How can one antibody surface suit oily side chains, charged groups and bare backbone at once? This site, on a winged helix-turn-helix protein from Alicyclobacillus, mixes all three. A binder has to cover nonpolar atoms while supplying partners for any polar groups it takes out of water.

Target sequence: MRHFVRHGRVMCPRRGLIDVDVCFYCSYLHQVELDKPGPFITCTAPPPATEAERVAYERLGILELAEAIGNVSEACRERGISRKWFYQLKHRFEQEGLQGLAGRSRRPKK

The starting binder is an antibody Fv: VH: QVQLQESGPGLVKPSETLSLTCTVSGFSNPRQLFHWVRQAPGKGLEWLGVIAINVAAAYNTPFTSRLTISVDTSKNQFSLKLSSVTAADTAVYYCARRQSRLTNHWGQGTLVTVSS VL: EIVLTQSPDFQSVTPKEKVTITCRASQSVEDVLHWYQQKPDQSPKLLIKHLNTLLSGIPSRFSGSGSGTDFTLTINSLEAEDAATYYCQQNYNFFPTFGQGTKLEIK

Co-folded model of the target and the binder:
Amino acid sequence: MRHFVRHGRVMCPRRGLIDVDVCFYCSYLHQVELDKPGPFITCTAPPPATEAERVAYERLGILELAEAIGNVSEACRERGISRKWFYQLKHRFEQEGLQGLAGRSRRPKK
Amino acid sequence: QVQLQESGPGLVKPSETLSLTCTVSGFSNPRQLFHWVRQAPGKGLEWLGVIAINVAAAYNTPFTSRLTISVDTSKNQFSLKLSSVTAADTAVYYCARRQSRLTNHWGQGTLVTVSS
Amino acid sequence: EIVLTQSPDFQSVTPKEKVTITCRASQSVEDVLHWYQQKPDQSPKLLIKHLNTLLSGIPSRFSGSGSGTDFTLTINSLEAEDAATYYCQQNYNFFPTFGQGTKLEIK
């Protein structure tokens, strides 16, 4: 349950690579140990139960990274997506919340 | 655009509790972190702690036993209480917003003097 | 705790000269190092983020360089308005720390 922090980033079991600041507004955050060598957080978040949940949280993590670092272009570069697709995700989230992020647009047709 | 303003007494007696408030414009965004930094006269900057609007606080290690940071969303404020102060706690106290791992918005600072 | 040590603590400089301020970290902070300027009786102002990225409105005479543990702030042609104290700051992990500061004064 320890998730080590490096370069201000932590691997969230639900969101993928995020800025550790995101953990501070997550209800699963349990413990913070950031002032010693080998900094980490602990959380009680389970891995995603379904593929739809996994996709939705991964996409939420992208939006949260951009907000945390204050730079959409940098977040898109780190996560390997276009700015156009980022703003589509942001719009869906504003309209429908997490459920708007659970789309099928990433799955191959065939 | 975020604006921050510190307020509180400028003079605190030793062994008492230093209490400051930061009033924030744009406080409604739940995905913000706010922190306190202080600067003793003629010295450098010292980070004290951070709070999220809805969840957790974290404190710099020397302060964990004396420092509390809290939030009042109805007043768009977050606050600092530092107990058992001594002359070493005399400083300018800044509230600030943390975004992108940067302290990109600062209050103007308020001097607090700990003296008998 | 990641300790940042700046050099020099103080420097008296002539306008138009090149000024170099160094910052050494006790462990690698990769490129998560920032520079702030603080004029008397003012709050700190962010100049450079992530090693070498100038904030909007910051004059191009300011530049940053370095890597890992050794970092440099350069002012290529000092102006009188650049008299201030300069701080490096790391935010590699959650807990930010600041260098002790470098005070620049005009001769």

Residues are numbered sequentially along each chain, and VH or VL marks the binder's. All structures and binding outcomes here are computed rather than measured. Each trial makes a change to the parent sequence, meaning the best design so far.

## Trial 1: VL Phe95Pro

In what direction, if any, does VL Phe95Pro move binding?

Prediction: Downward. Proline removes an aromatic ring from CDR-L3 and constrains its backbone. Neither the starting design nor this variant can be placed reliably on the target, so contacts cannot explain the drop.

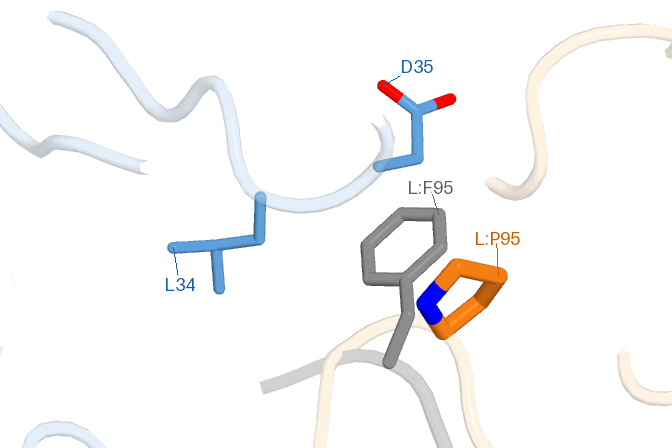
VL Phe95Pro, with the old side chain in gray, the new one in orange, and target Leu34 and Asp35 in blue. Each close-up shows one of several predicted models, with close polar atoms joined by dashes; the description keeps to bonds found in a majority of the models.

## Trial 2: VH Ala56Tyr

Is the binder worse after VH Ala56Tyr than the parent sequence is?

Prediction: No, it binds about the same. A large aromatic side chain replaces a methyl group in CDR-H2, and the binding geometry remains uncertain. Alanine stays.

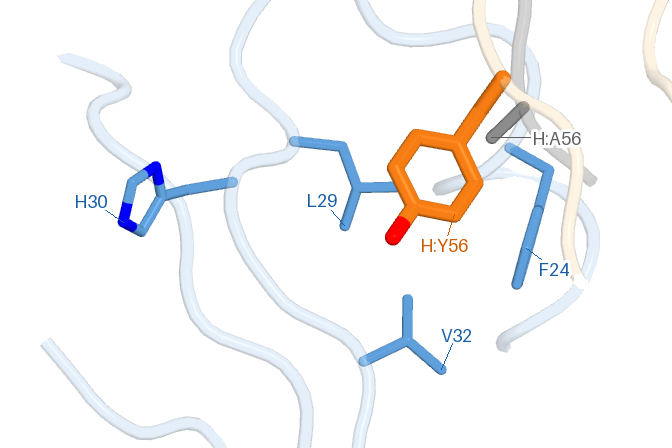
VH Ala56Tyr with target Phe24, Leu29, His30 and Val32.

## Trial 3: VH Arg98Asn

Where does the VH Arg98Asn variant land relative to the parent sequence?

Prediction: Below it. This CDR-H3 position loses both reach and positive charge. Either could matter, but there is no dependable pose to distinguish them.

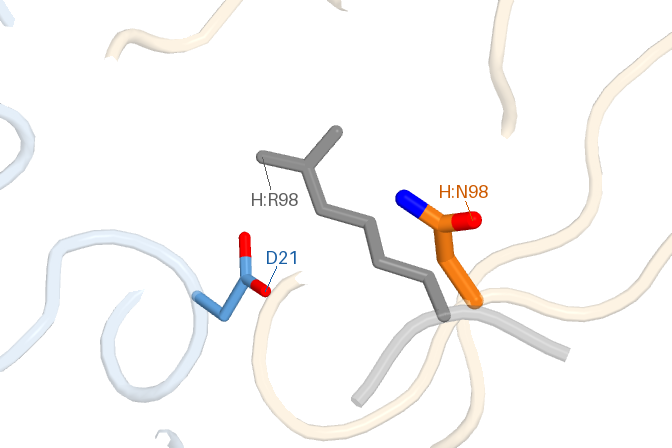
VH Arg98Asn with target Asp21.

## Trial 4: VL Glu30Leu

Does VL Glu30Leu make the binder bind better?

Prediction: No, binding stays about the same. Trading an acid for a hydrophobic side chain in CDR-L1 leaves the pose unsettled, and the change is not kept.

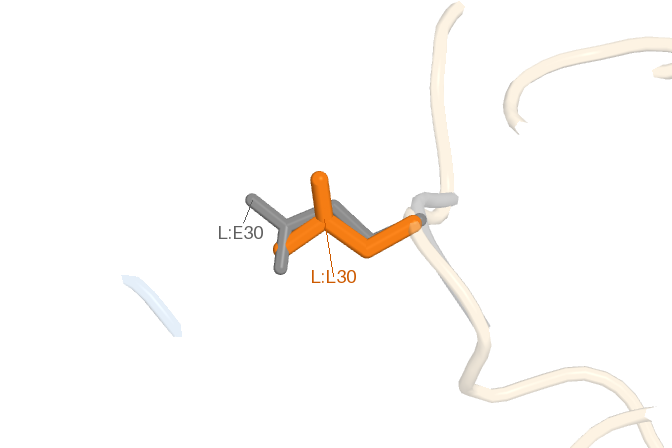
VL Glu30Leu, with the old binder laid onto the new pose and no target residue near enough to draw.

## Trial 5: VH Leu33Lys

Which way, if any, does VH Leu33Lys shift binding?

Prediction: Downward. Lysine is costlier to bury than leucine, which may hurt at this CDR-H1 position, though neither design has trustworthy contacts to support that reading.

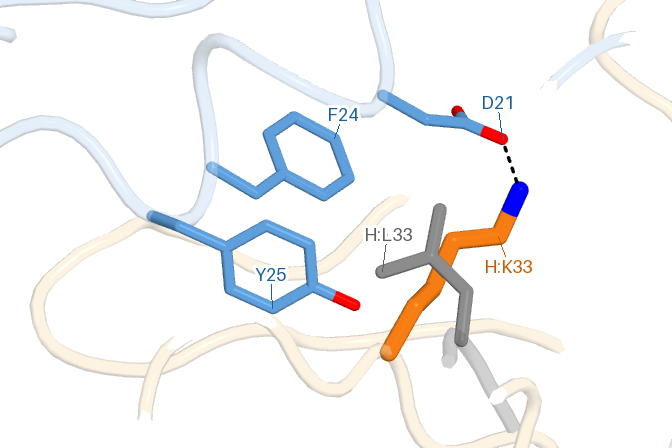
VH Leu33Lys with target Asp21, Phe24 and Tyr25.

## Trial 6: VH Ala52Ile

Does VH Ala52Ile leave a worse binder than the parent sequence?

Prediction: Yes, it binds worse. A branched side chain may be too bulky for this spot in CDR-H2, but with both poses uncertain, crowding is only a guess. The starting design remains the parent sequence.

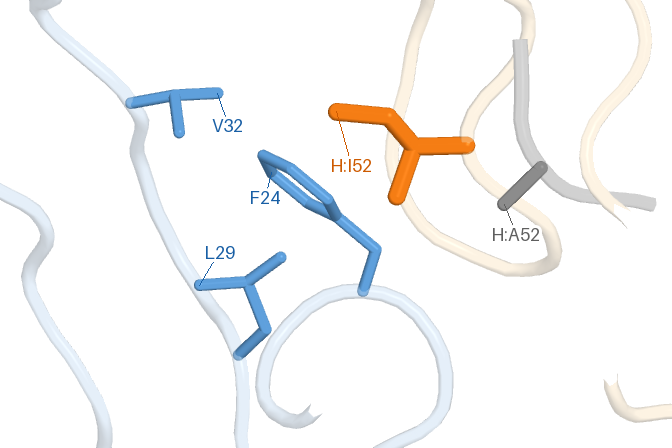
VH Ala52Ile with target Phe24, Leu29 and Val32, the old binder laid onto the new pose.

## Trial 7: VH Ala56Asn

Where does VH Ala56Asn stand against the parent sequence?

Prediction: Far above it. With alanine there is no reliable pose, whereas asparagine hydrogen-bonds to the backbone of target Phe24 and Cys26 and rests against target Phe24 and Leu29. Its compact amide plausibly anchors CDR-H2 in a way that neither alanine nor the bulkier tyrosine can. The change is carried forward.

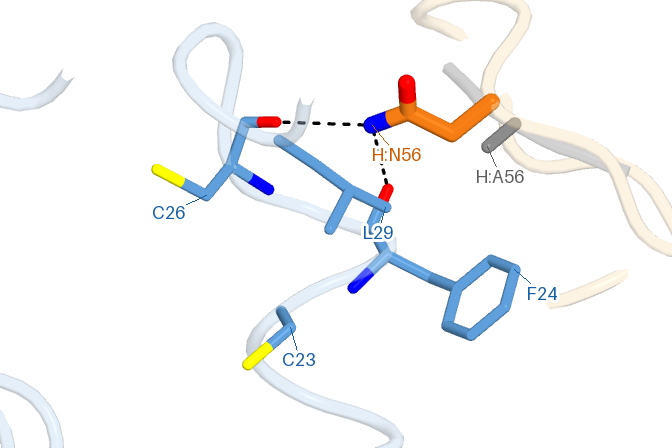
VH Ala56Asn with target Cys23, Phe24, Cys26 and Leu29.

## Trial 8: VH Asn56Asp

Does VH Asn56Asp improve binding?

Prediction: No, it binds far worse, and the pose becomes uncertain again. Aspartate has nearly the shape of asparagine, but its charged side chain cannot donate hydrogen bonds. The likely lesson is that the backbone at target Phe24 and Cys26 presents carbonyl oxygens, which need a donor.

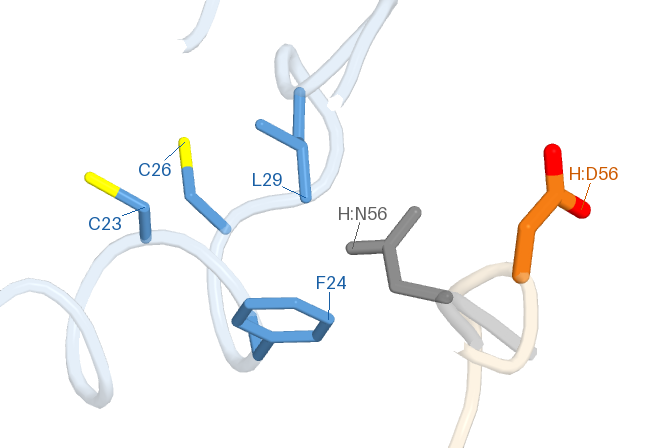
VH Asn56Asp laid onto the earlier pose, with target Cys23, Phe24, Cys26 and Leu29.

## Trial 9: VH Arg101Gly

In what direction, if any, does VH Arg101Gly move binding?

Prediction: It stays about level. In CDR-H3, arginine forms a salt bridge with target Asp19 and a backbone hydrogen bond with Ala68, but lies near the target's positive Arg9. Glycine only grazes target Asp21.

Elsewhere, VH Ser100 gains a hydrogen bond to target Asp19, VH Trp47 meets target Leu34, and VH Ala58 meets target Val32, while VL Tyr92 loses its hydrogen bond to target His7. Gains and losses may cancel. Arginine stays.

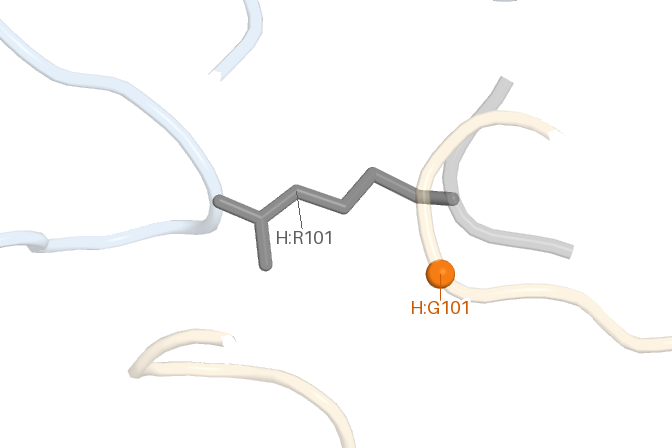
VH Arg101Gly, with the old binder laid onto the new pose and no target residue within drawing range.

## Trial 10: VH Pro30Leu

Is the binder worse after VH Pro30Leu?

Prediction: Yes, much worse. Proline in CDR-H1 only brushes target Tyr25. Leucine instead contacts target Phe93, outside the site, and VH Arg101 loses its backbone hydrogen bond with target Ala68. Proline may therefore matter more for loop shape and orientation than for direct contact.

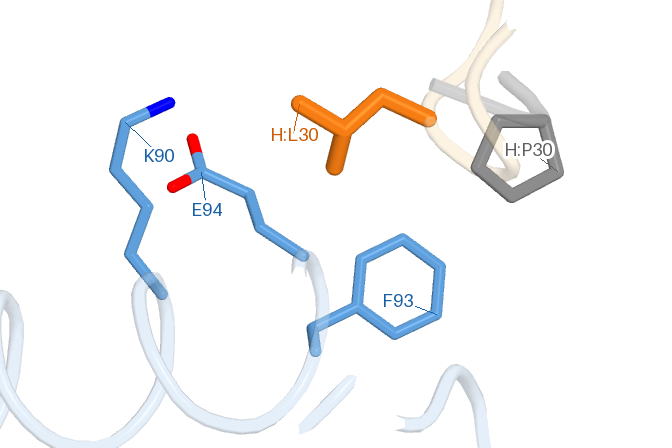
VH Pro30Leu with target Lys90, Phe93 and Glu94, the old binder laid onto the new pose.

## Trial 11: VH Arg31Asn

Where does VH Arg31Asn land relative to the parent sequence?

Prediction: Below it. This CDR-H1 arginine lies against target Tyr25, Glu64 and Glu67, forming salt bridges with both acids. Asparagine still touches Tyr25 and hydrogen-bonds to it through its own backbone, which apparently does not repay the lost charge pairing.

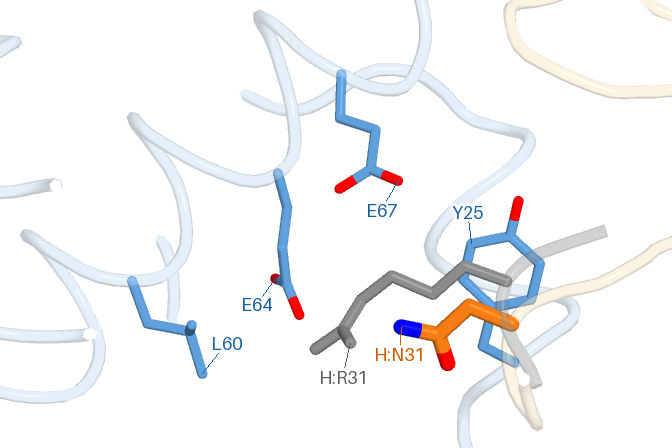
VH Arg31Asn with target Tyr25, Leu60, Glu64 and Glu67.

## Trial 12: VH Arg31Ala

Does VH Arg31Ala make binding stronger?

Prediction: No, it makes it far weaker, and no reliable pose remains. A methyl group cannot pair with target Glu64 and Glu67, and offers Tyr25 less surface than asparagine does, which may explain the steeper fall.

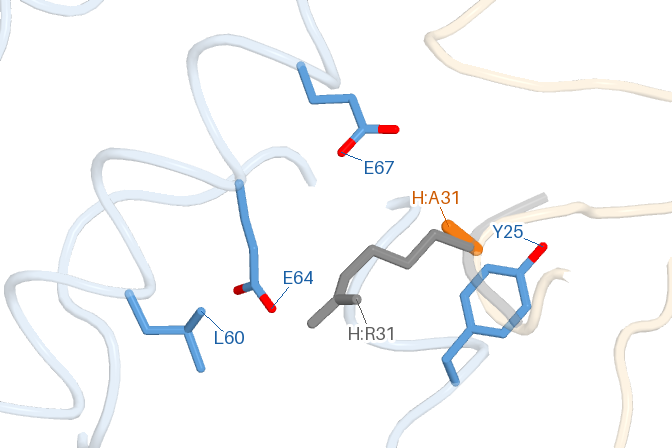
VH Arg31Ala with target Tyr25, Leu60, Glu64 and Glu67.

## Trial 13: VL Val32Lys

Which way, if any, does VL Val32Lys move binding?

Prediction: Upward. Neither residue holds a consistent target contact from this CDR-L1 position at this stage, so contacts do not explain the gain. Longer-range attraction to the site's acids is one possibility. Lysine joins the parent sequence.

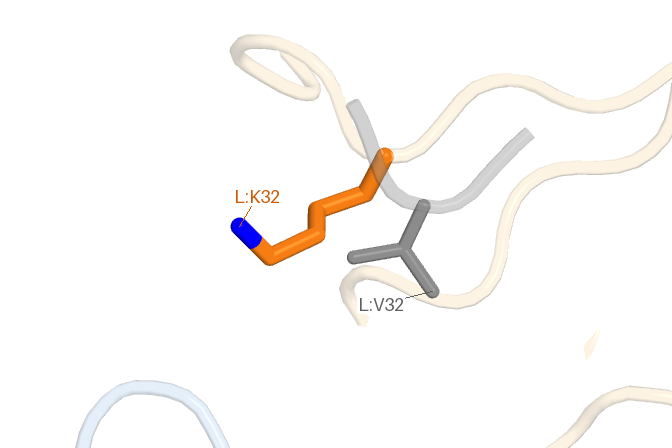
VL Val32Lys, with no target residue close enough to draw.

## Trial 14: VH Ser100Arg

Does VH Ser100Arg give a worse binder than the parent sequence?

Prediction: No, it binds better. Serine in CDR-H3 sits against target Ile69, and arginine against Gly70. The arginine forms no salt bridge, so the benefit may come from altered packing or general attraction to nearby acids. The change is kept.

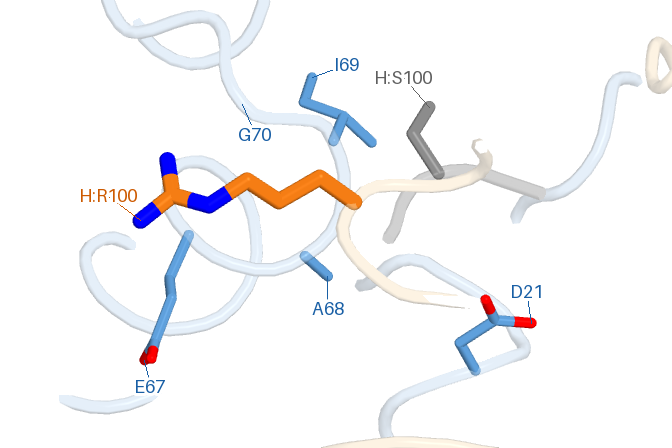
VH Ser100Arg with target Asp21, Glu67, Ala68, Ile69 and Gly70.

## Trial 15: VH Arg31Asp

Where does VH Arg31Asp stand against the parent sequence?

Prediction: Below it. Aspartate still touches target Tyr25, but loses the hydrogen bond to it and the salt bridges with Glu64 and Glu67, which probably repel it. VL Asn93 also loses hydrogen bonds to the backbone of target His7 and Gly8, while VL Phe95 gains contact with target Asp35. The drop is milder than with alanine, although the parent sequences differ.

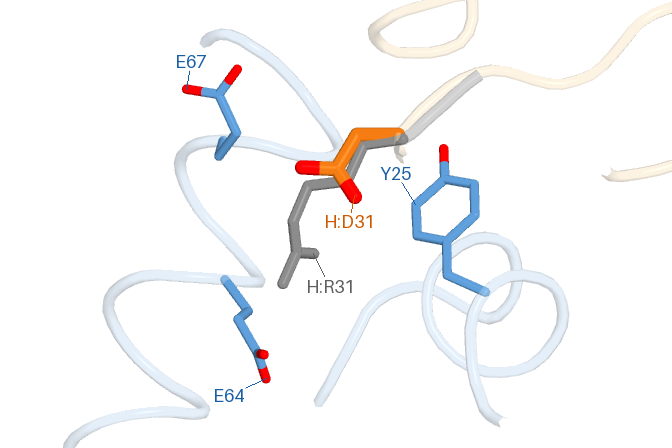
VH Arg31Asp with target Tyr25, Glu64 and Glu67.

## Trial 16: VH Ile53Pro

Does VH Ile53Pro help the binder bind?

Prediction: No, binding stays about the same. Neither residue keeps in contact with the target, and CDR-H2 seems to tolerate proline's rigidity here. Isoleucine stays.

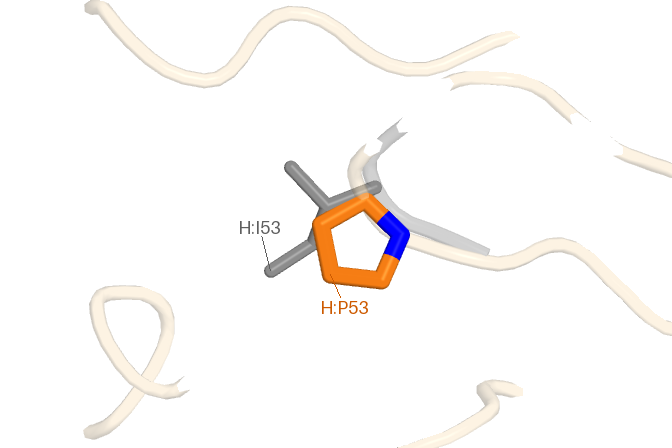
VH Ile53Pro, with no target residue near enough to show.

## Trial 17: VH Arg101Leu

In what direction, if any, does VH Arg101Leu move binding?

Prediction: Sharply downward. Arginine, still near target Arg9, pairs with Asp19 and now hydrogen-bonds to the Gly8 backbone. Leucine makes no lasting contact. VL Asn93 loses its bonds to the backbone of target His7 and Gly8, VH Thr61 leaves target Asp35, and VL Lys32 approaches the like-charged target Arg9.

Since glycine is tolerated in an earlier parent sequence, lost charge alone may not explain this. Leucine seems to disturb the surrounding interface without compensation.

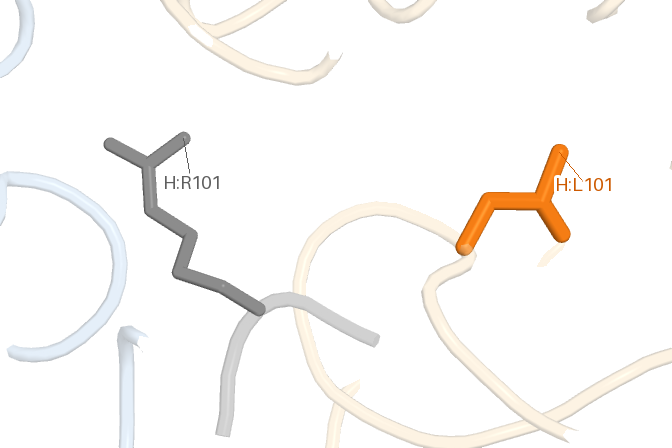
VH Arg101Leu, with the old binder laid onto the new pose and no target residue close enough to draw.

## Trial 18: VH Arg100Asn

Is the binder worse after VH Arg100Asn?

Prediction: No, it binds about the same. Asparagine keeps the contact with target Gly70 and adds a hydrogen bond to the Glu67 backbone, while VH Arg101 no longer sits close to target Arg9. Positive charge thus appears optional here, and reaching Gly70 may be what both residues offer over serine. Arginine stays.

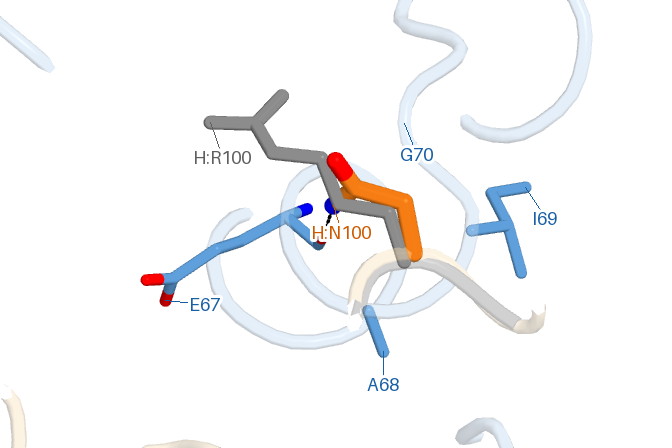
VH Arg100Asn with target Glu67, Ala68, Ile69 and Gly70.

## What the target asks of a binder

The best design comes from trial 14 and carries VH Ala56Asn, VL Val32Lys and VH Ser100Arg. It is predicted to bind far better than the start, with a confidently modelled interface.

Final sequence: VH: QVQLQESGPGLVKPSETLSLTCTVSGFSNPRQLFHWVRQAPGKGLEWLGVIAINVNAAYNTPFTSRLTISVDTSKNQFSLKLSSVTAADTAVYYCARRQRRLTNHWGQGTLVTVSS VL: EIVLTQSPDFQSVTPKEKVTITCRASQSVEDKLHWYQQKPDQSPKLLIKHLNTLLSGIPSRFSGSGSGTDFTLTINSLEAEDAATYYCQQNYNFFPTFGQGTKLEIK

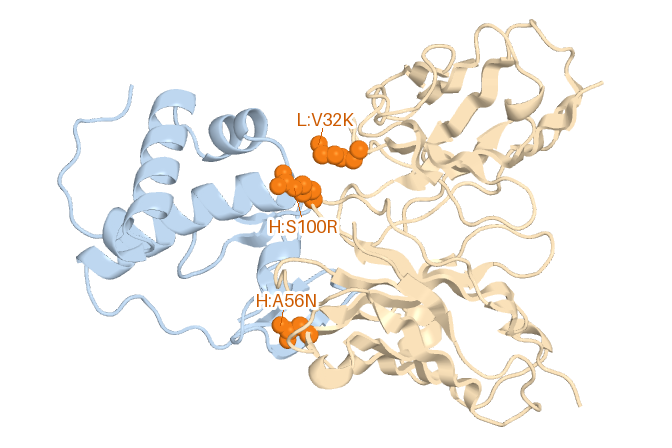
The final complex, with the target in pale blue, the binder in pale orange, and side chains that differ from the start as orange spheres.

The predictions favor a nonpolar center secured by hydrogen bonds to the target's backbone. VH Leu33, Val50, Ala52 and Ala58 gather around target Phe24 with VL Phe94, while VH Trp47 and VL Phe94 and Phe95 cover target Leu34. VH position 56 calls for a compact, neutral donor such as asparagine. VH Asn54 and VL Asn93 make similar backbone bonds, though neither is tested.

Around that center, they favor positive side chains facing the target's acids: VH Arg31 with Glu64 and Glu67, VH Arg98 with Asp21, VH Arg101 with Asp19 and, in the final model, VL Lys32 with Glu74. VH position 100 accepts arginine or asparagine.

They disfavor an acid at VH 56, lysine at VH 33, extra bulk at VH 52, leucine at VH 30 or 101, proline at VL 95, and short replacements for VH Arg31 or Arg98.